# Reshaping a minibinder against a Vibrio ParB/Sulfiredoxin domain-containing protein

The starting design is a 72-residue minibinder that rests two helices against a largely helical site, rich in lysine and arginine, on a ParB/Sulfiredoxin domain-containing protein from Vibrio. Every structure and outcome here is computed, not measured.

Target sequence: MMKHYTLEQIDPRQLVLDERFQSRQTQLIGNKADRAASINSRQRQLKNILTSIENGNGIREPIEAYEIYGELYVVSGFHRTEACHVFLKDNPSKVLSVPVKVYRGYTEAEAYLDSLTKNIEHGTALDQSEMWQNKFKQSLMQGENLKILSKRETAKLFDCSHSQGLHIVNAQKACAEVGLPSFKEWFSDYQKAAEKLRRRLMKRFEVTLCDFDKDGFPIISRLAKAYKGNKFEDDLSEEEIEQIEIFRQQSTLIELIKRNPIAFRKALNSLDKKSLGIVVKRKWDEDKVVLKYCEDNSTDDDMF

Starting binder: MTREERLRRKEDALLDELQVARAEARRLAKDGSPKSQILLPFVAAEIQGLIRQLDIVEAMSEEVERENRRRR

Predicted complex (target, then binder):
């Protein structure tokens, strides 16, 4: 269903450029030369647009903006708007009016979602990595309505290889496992929802802040790798689980012993030490501290 | 700074500690020396303690969030 807008002539000074609605993330472009070329191309486009404005040709393709709390936030036409701002700063006595598609009555989350699909009208299209990341973020913002498809279906939807489709599926599964924020949560405050998802992912999987994009969403490849690596950790061996549990119980016992060493000493005297395989060694000053036993047992490297 | 913000900052700090502890556990497991085998259980206990603290902070954050909704 198409969103409703009005086509208006707007003084570009009223248009707000906010990085939240700029969907490009050049750090996702893996090749350094391609990354540099992308940056240079965008800079050239700004210069070309500015030249067109200076020559009196104006802006022909409408900018797109959402009205949020009384301000007009650009979601399409960042470079056109930026060029207009530069021109007006350099020519303060001149008046400029540009066509803008203005969307009113929509939430910040709806504006953000729309920004993820926009291409720069006079610039290069998003790189494949940027596009896949944007579509992935849109899928997460569906909340409980997200249906995780097969790798083949996902590859078709994202226009990617089956291998990349599997990475996307695995990243979606990781998010679902930790509890994806609801559709209502995303629409109420998408930034807070993204932070909530990030914290859940960092608690469950071995990911750091470097594995999240500029908006706090997980990066597909990083999360997919962590998900695959942590499946074995979820199914820790019986030996590993036992070792962790023993150590947890040991920590609890140590705290109890420190709280009441007399009770511990009495408990030791009541135990069948042989059947438990417990050996208690005393040090020279036996009447004062049970804890010296534990410290002195570490004086020799390995018992054998 | 609000109570909610303090809890979020504490949660982030605990998550940072958790990642450091996980990295140390992985390093000790790969090393495999007798010293590393002795130390690994202590790091594993640290990880579990951090997870318990995170559970508590998350529960407190959820309660604060519920209280804030009721006041509105």
């Amino acid at each position: 269903m198409m969103k409703h807008y009005t086509l208006e002539q707007i003084d570009p000074r009223q248009l707000v450029l906010d990085e939240r609605f700029q969907s490009r993330q050049t750090q996702l472009i893996g090749n350094k030369a391609d990354r540099a070329a992308s940056i240079n191309s965008r800079q050239r486009q700004l210069k070309n647009i500015l030249t067109s404005i200076e020559n009196g040709n104006g802006i022909r393709e409408p900018i797109e903006a959402y009205e949020i709390y009384g301000e007009l936030y650009v979601v399409s036409g960042f470079h056109r708007t930026e060029a207009c701002h530069v021109f007006l700063k350099d020519n303060p006595s001149k008046v400029l009016s540009v066509p803008v598609k203005v969307y009113r009555g929509y939430t910040e989350a709806e504006a953000y979602l729309d920004s993820l699909t926009k291409n720069i009208e006079h610039g290069t299209a998003l790189d494949q990595s940027e596009m896949w990341q944007n579509k992935f973020k849109q899928s997460l913002m569906q909340g409980e309505n997200l249906k995780i498809l097969s790798k083949r279906e996902t590859a078709k939807l994202f226009d990617c290889s089956h291998s990349q489709g599997l990475h996307i599926v695995n990243a979606q599964k990781a998010c679902a496992e930790v509890g994806l924020p609801s559709f209502k949560e995303w629409f109420s405050d998408y930034q807070k929802a993204a932070e909530k998802l990030r914290r859940r992912l960092m608690k469950r999987f071995e990911v750091t802040l470097c594995d999240f994009d500029k908006d706090g969403f997980p990066i597909i490849s990083r999360l997919a790798k962590a998900y695959k690596g942590n499946k074995f950790e979820d199914d820790l061996s019986e030996e590993e689980i036992e070792q962790i549990e023993i150590f947890r119980q040991q920590s609890t016992l140590i705290e109890l012993i420190k709280r009441n060493p007399i009770a511990f000493r009495k408990a030791l005297n009541s135990l069948d030490k042989k059947s438990l395989g417990i050996v208690v060694k005393r040090k020279w000053d036996e009447d004062k501290v049970v804890l010296k036993y534990c410290e002195d047992n570490s004086t020799d490297d390995d018992m054998f | 700074m609000t109570r909610e913000e303090r809890l979020r900052r504490k949660e982030d700090a605990l998550l940072d500690e958790l990642q450091v502890a996980r990295a140390e556990a992985r390093r000790l497991a790969k090393d495999g020396s007798p010293k590393s085998q002795i130390l690994l259980p202590f790091v594993a206990a640290e990880i579990q303690g951090l997870i318990r603290q995170l559970d508590i902070v998350e529960a407190m954050s959820e309660e604060v969030e519920r209280e804030n909704r009721r006041r509105r």

On the binder's first helix, D12 forms salt bridges with target R198 and R199, L15 lies against target R199, M202 and K203, and R22 hydrogen bonds to the target's backbone. On the second, D55 and E58 pair with target K203, and E65 with target K192 and K196. Each trial makes substitutions in the running best, initially this binder.

## Trial 1: D12M and D16N

Will D12M with D16N let the binder engage the target more strongly?

Result: No, far less strongly, by prediction. Binder D12 gives up the charge that pairs with target R198 and R199, whereas D16 only grazes target M202. The variant has no reliable placement. The lost salt bridges are the likelier cause, though this trial cannot separate the substitutions.

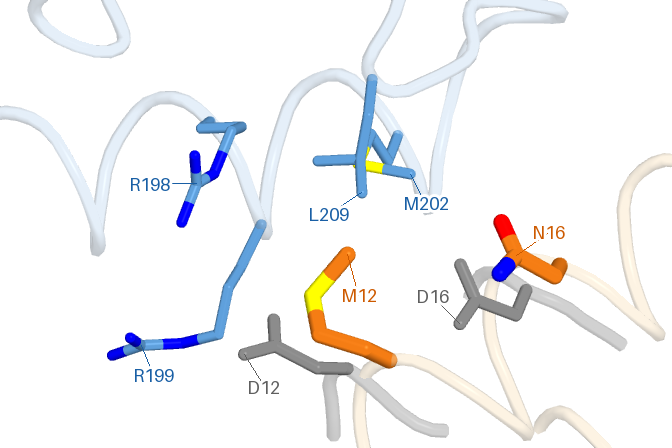
D12M and D16N near target R198, R199, M202 and L209, with old side chains gray, new ones orange and target residues blue. Only one of the repeated predictions is pictured each time, with dashes for its possible hydrogen bonds; the text counts only contacts that most of the models share.

## Trial 2: R8Q and E65Y

Is the variant with R8Q and E65Y predicted to improve on the running best?

Result: No, it is a predicted step backward. R8Q removes a positive charge close to target R199, but E65Y removes the second-helix carboxylate that bridges target K192 and K196. That loss may outweigh any relief, although the new pose is too uncertain to tell.

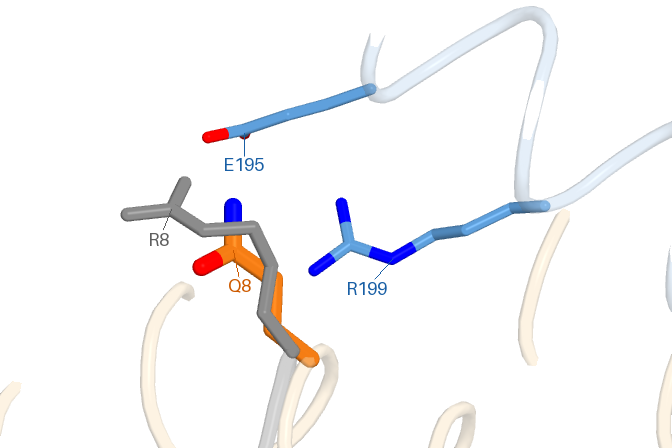
R8Q beside target E195 and R199.

## Trial 3: R52Y and E58H

Would R52Y with E58H count as an affinity-maturing change?

Result: No, it sharply erodes predicted affinity. On the binder's second helix, R52 sits near the like-charged target R248, while E58 packs and pairs with target K203. No dependable pose emerges for the variant, perhaps because histidine, mostly uncharged, cannot replace that salt bridge.

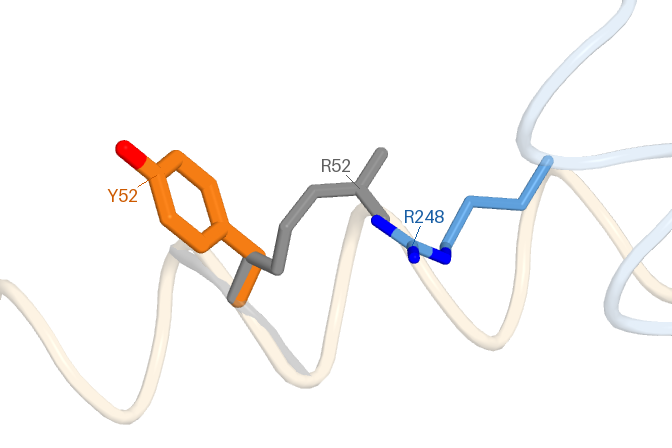
R52Y near target R248, with the variant overlaid on the earlier pose.

## Trial 4: R8G and D16A

Is R8G with D16A harmful or helpful to the complex?

Result: Helpful, as modelled. Binder R8 presses its charge against target R199, which G8 merely brushes. Where binder D16 grazes target M202, A16 rests on target R248. The binder shifts: its R9, D12 and Q19 gain contact with target E255, F247 and I244 respectively, and its P41 leaves F247. Smaller side chains may let the first helix settle closer. Both substitutions enter the running best.

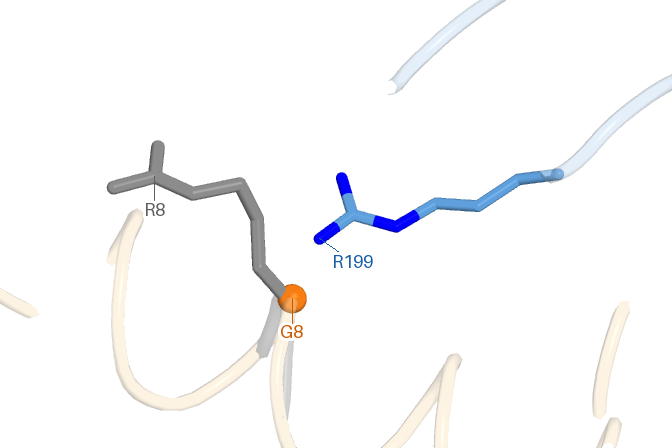
R8G beside target R199, with the old binder overlaid on the new pose.

## Trial 5: E11D

If you try E11D in the binder, what outcome for binding would you anticipate?

Result: A steep predicted decline. Binder E11, on the first helix, lies against target R199, and the aspartate variant cannot be placed with confidence. Since the charge is unchanged, shorter reach or aspartate's weaker preference for helices may be responsible.

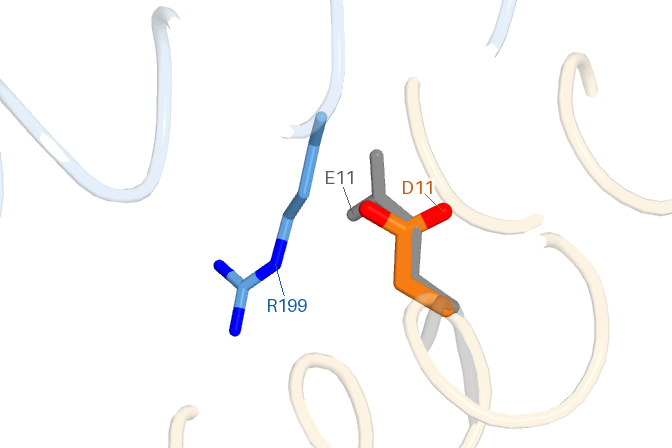
E11D beside target R199, shown in the earlier pose.

## Trial 6: L15I

Will L15I let the binder engage the target more strongly?

Result: No, predicted binding is much weaker. Binder L15 nestles among target R199, M202 and K203, while I15 yields no trustworthy pose. Isoleucine is equally large and nonpolar but branches next to the backbone, suggesting that shape matters here.

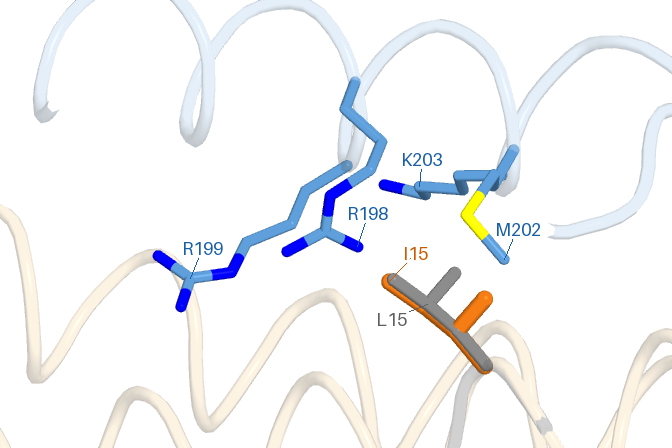
L15I among target R198, R199, M202 and K203, shown in the earlier pose.

## Trial 7: E58A

Is the E58A variant predicted to be an improvement on the running best?

Result: No, the prediction is a long step backward. Alanine cannot keep binder E58's salt bridge to target K203, and the placement becomes uncertain. Together with the earlier trial containing E58H, this points to a need for an acidic side chain.

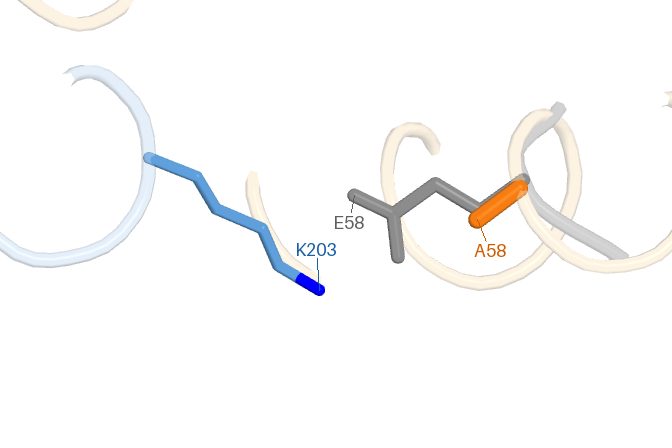
E58A beside target K203, shown in the earlier pose.

## Trial 8: D12S

Would D12S be considered affinity-maturing?

Result: No, computed affinity erodes greatly. Binder D12 now touches target F247 as well as bridging R198 and R199, and the serine variant finds no convincing pose. A small polar group apparently cannot stand in for a negative charge beside two arginines.

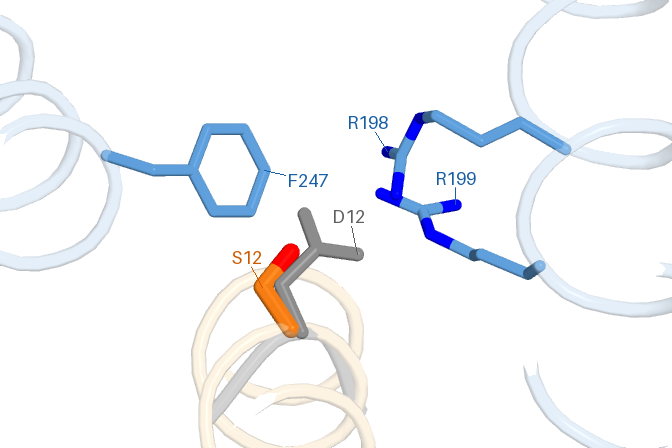
D12S near target R198, R199 and F247, shown in the earlier pose.

## Trial 9: G8K

Is G8K harmful or helpful to the complex with the target?

Result: Harmful, by prediction. Unlike glycine, binder K8 leans on target R199 and brings a like charge close, as the original arginine does. The pose shifts, parting binder R9, D12 and A16 from target E255, F247 and R248 respectively. This suggests that R8G contributes to the earlier gain, whether by removing charge, bulk or both.

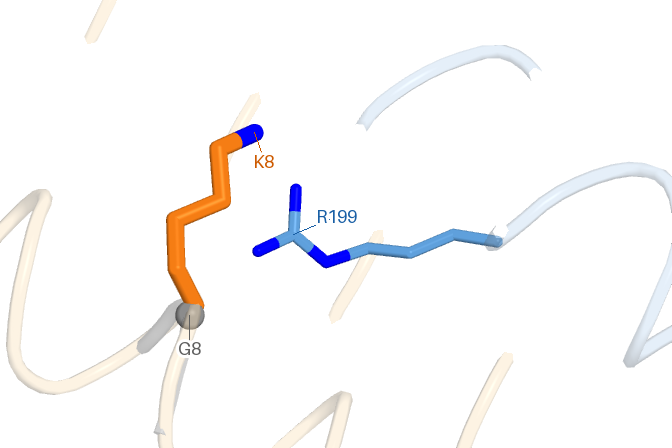
G8K beside target R199, with the old binder overlaid on the new pose.

## Trial 10: D12F and R22D

If you try D12F with R22D, what would you expect for binding?

Result: A large computed decline. Binder position 12 again loses its charge. Farther along the first helix, R22 hydrogen bonds to the backbone of target M202, K203 and F205 and rests on E206; aspartate lacks both its reach and its hydrogen bond donors. The new pose is unreliable, and either substitution could be responsible.

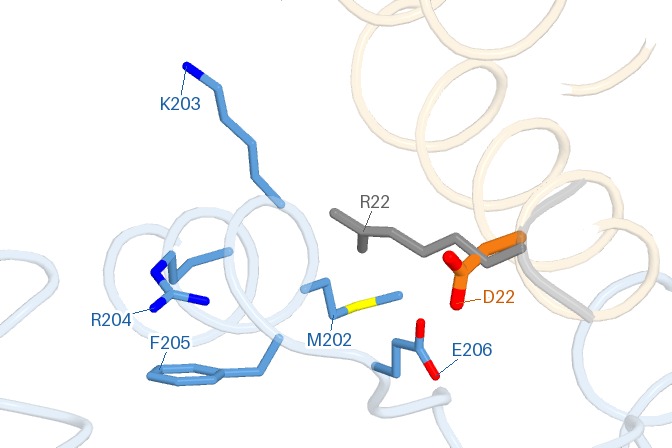
R22D near target M202, K203, R204, F205 and E206, shown in the earlier pose.

## Trial 11: Q19R

Will Q19R let the binder hold the target more strongly?

Result: No, much less strongly, as modelled. Binder Q19, on the first helix, touches target M202, T208 and I244. With arginine the binder sits differently, and of these contacts only T208 remains. A long, charged side chain probably suits this largely nonpolar patch poorly.

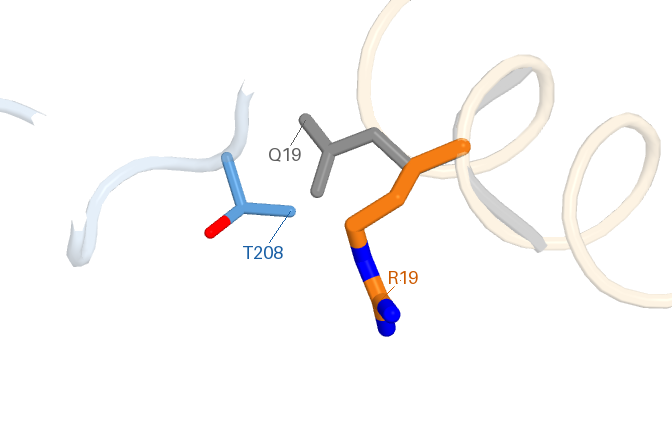
Q19R beside target T208, with the old binder overlaid on the new pose.

## Trial 12: E11M

Is the E11M variant predicted to improve on the running best?

Result: Yes, it is a predicted improvement, and it becomes the running best. Binder M11 lies against target R199 just as E11 does, so the contacts do not explain the gain. Given the outcome with aspartate, length and nonpolar surface may matter more here than charge.

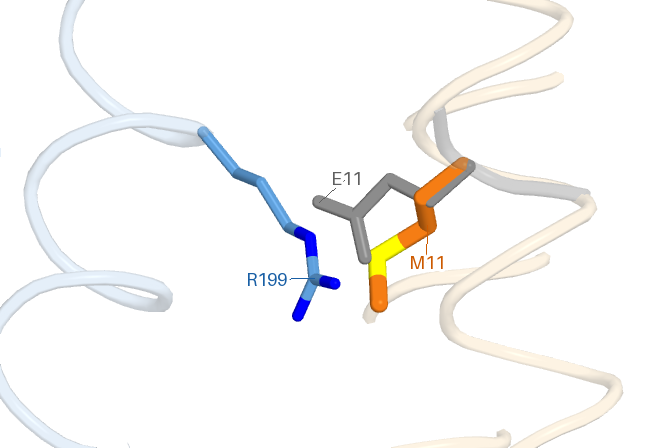
E11M beside target R199, with the old binder overlaid on the new pose.

## Trial 13: E62R

Would E62R count as an affinity-maturing substitution?

Result: No, it severely erodes predicted affinity. Binder E62, on the second helix, only skims target R200, and the variant has no dependable placement. Direct contacts explain little, but reversing the charge may repel this positive surface.

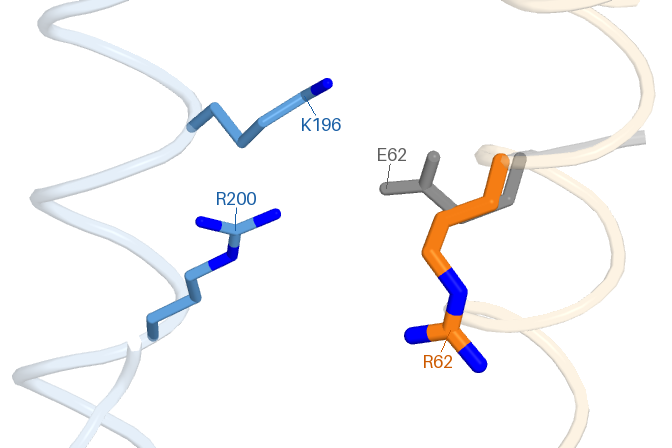
E62R near target K196 and R200, shown in the earlier pose.

## Trial 14: E4Y and Q19M

Is E4Y with Q19M harmful or helpful to the complex?

Result: Helpful, by prediction, and both substitutions are kept. Early in the binder's first helix, E4Y trades a salt bridge with target K192 for packing against it. Binder Q19 rests only on target M202 in the E11M design, whereas M19 also reaches T208 and I244. Binder M1 gains contact with target E255. Methionine plausibly fits the nonpolar patch better, but neither substitution is tested alone.

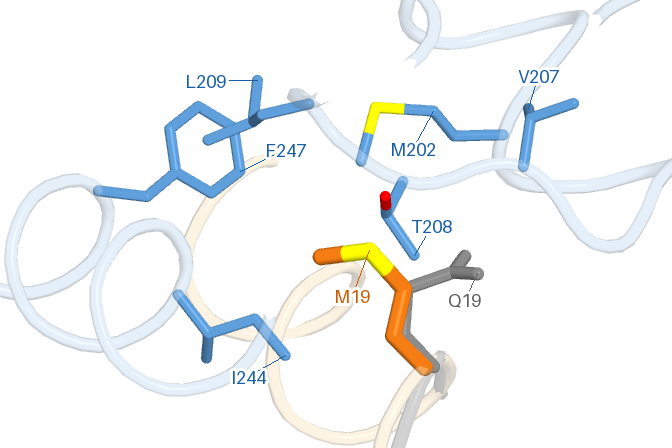
Q19M among target M202, V207, T208, L209, I244 and F247, with the old binder overlaid on the new pose.

## The overall best design

The best design carries E4Y, R8G, E11M, D16A and Q19M. It is predicted to be far better than the start, and its interface is modelled with confidence.

Final binder: MTRYERLGRKMDALLAELMVARAEARRLAKDGSPKSQILLPFVAAEIQGLIRQLDIVEAMSEEVERENRRRR

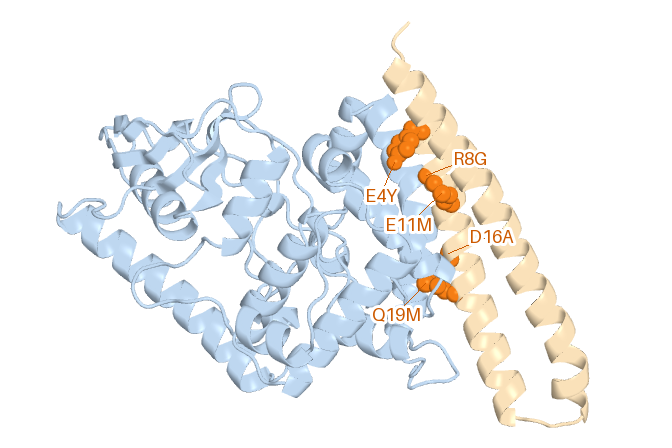
The whole final complex, with the target pale blue, the binder pale orange and side chains that differ from the start as orange spheres.

## What does this target want from a binder?

The predictions favor acidic side chains facing the target's basic helix: binder D12 against R198 and R199, and binder E58 against K203 and, in the final design, R200. They also favor keeping binder E62, with less direct support for E65 and for R22's hydrogen bonds to the target backbone.

Along the binder's first helix, they favor leucine at 15, methionine at 11 and glycine at 8. Tyrosine at 4, alanine at 16 and methionine at 19 are supported only as members of pairs. They disfavor neutralizing binder positions 12 or 58, shortening 11 to aspartate, branching 15 near the backbone, and placing positive charge at 8, 19 or 62.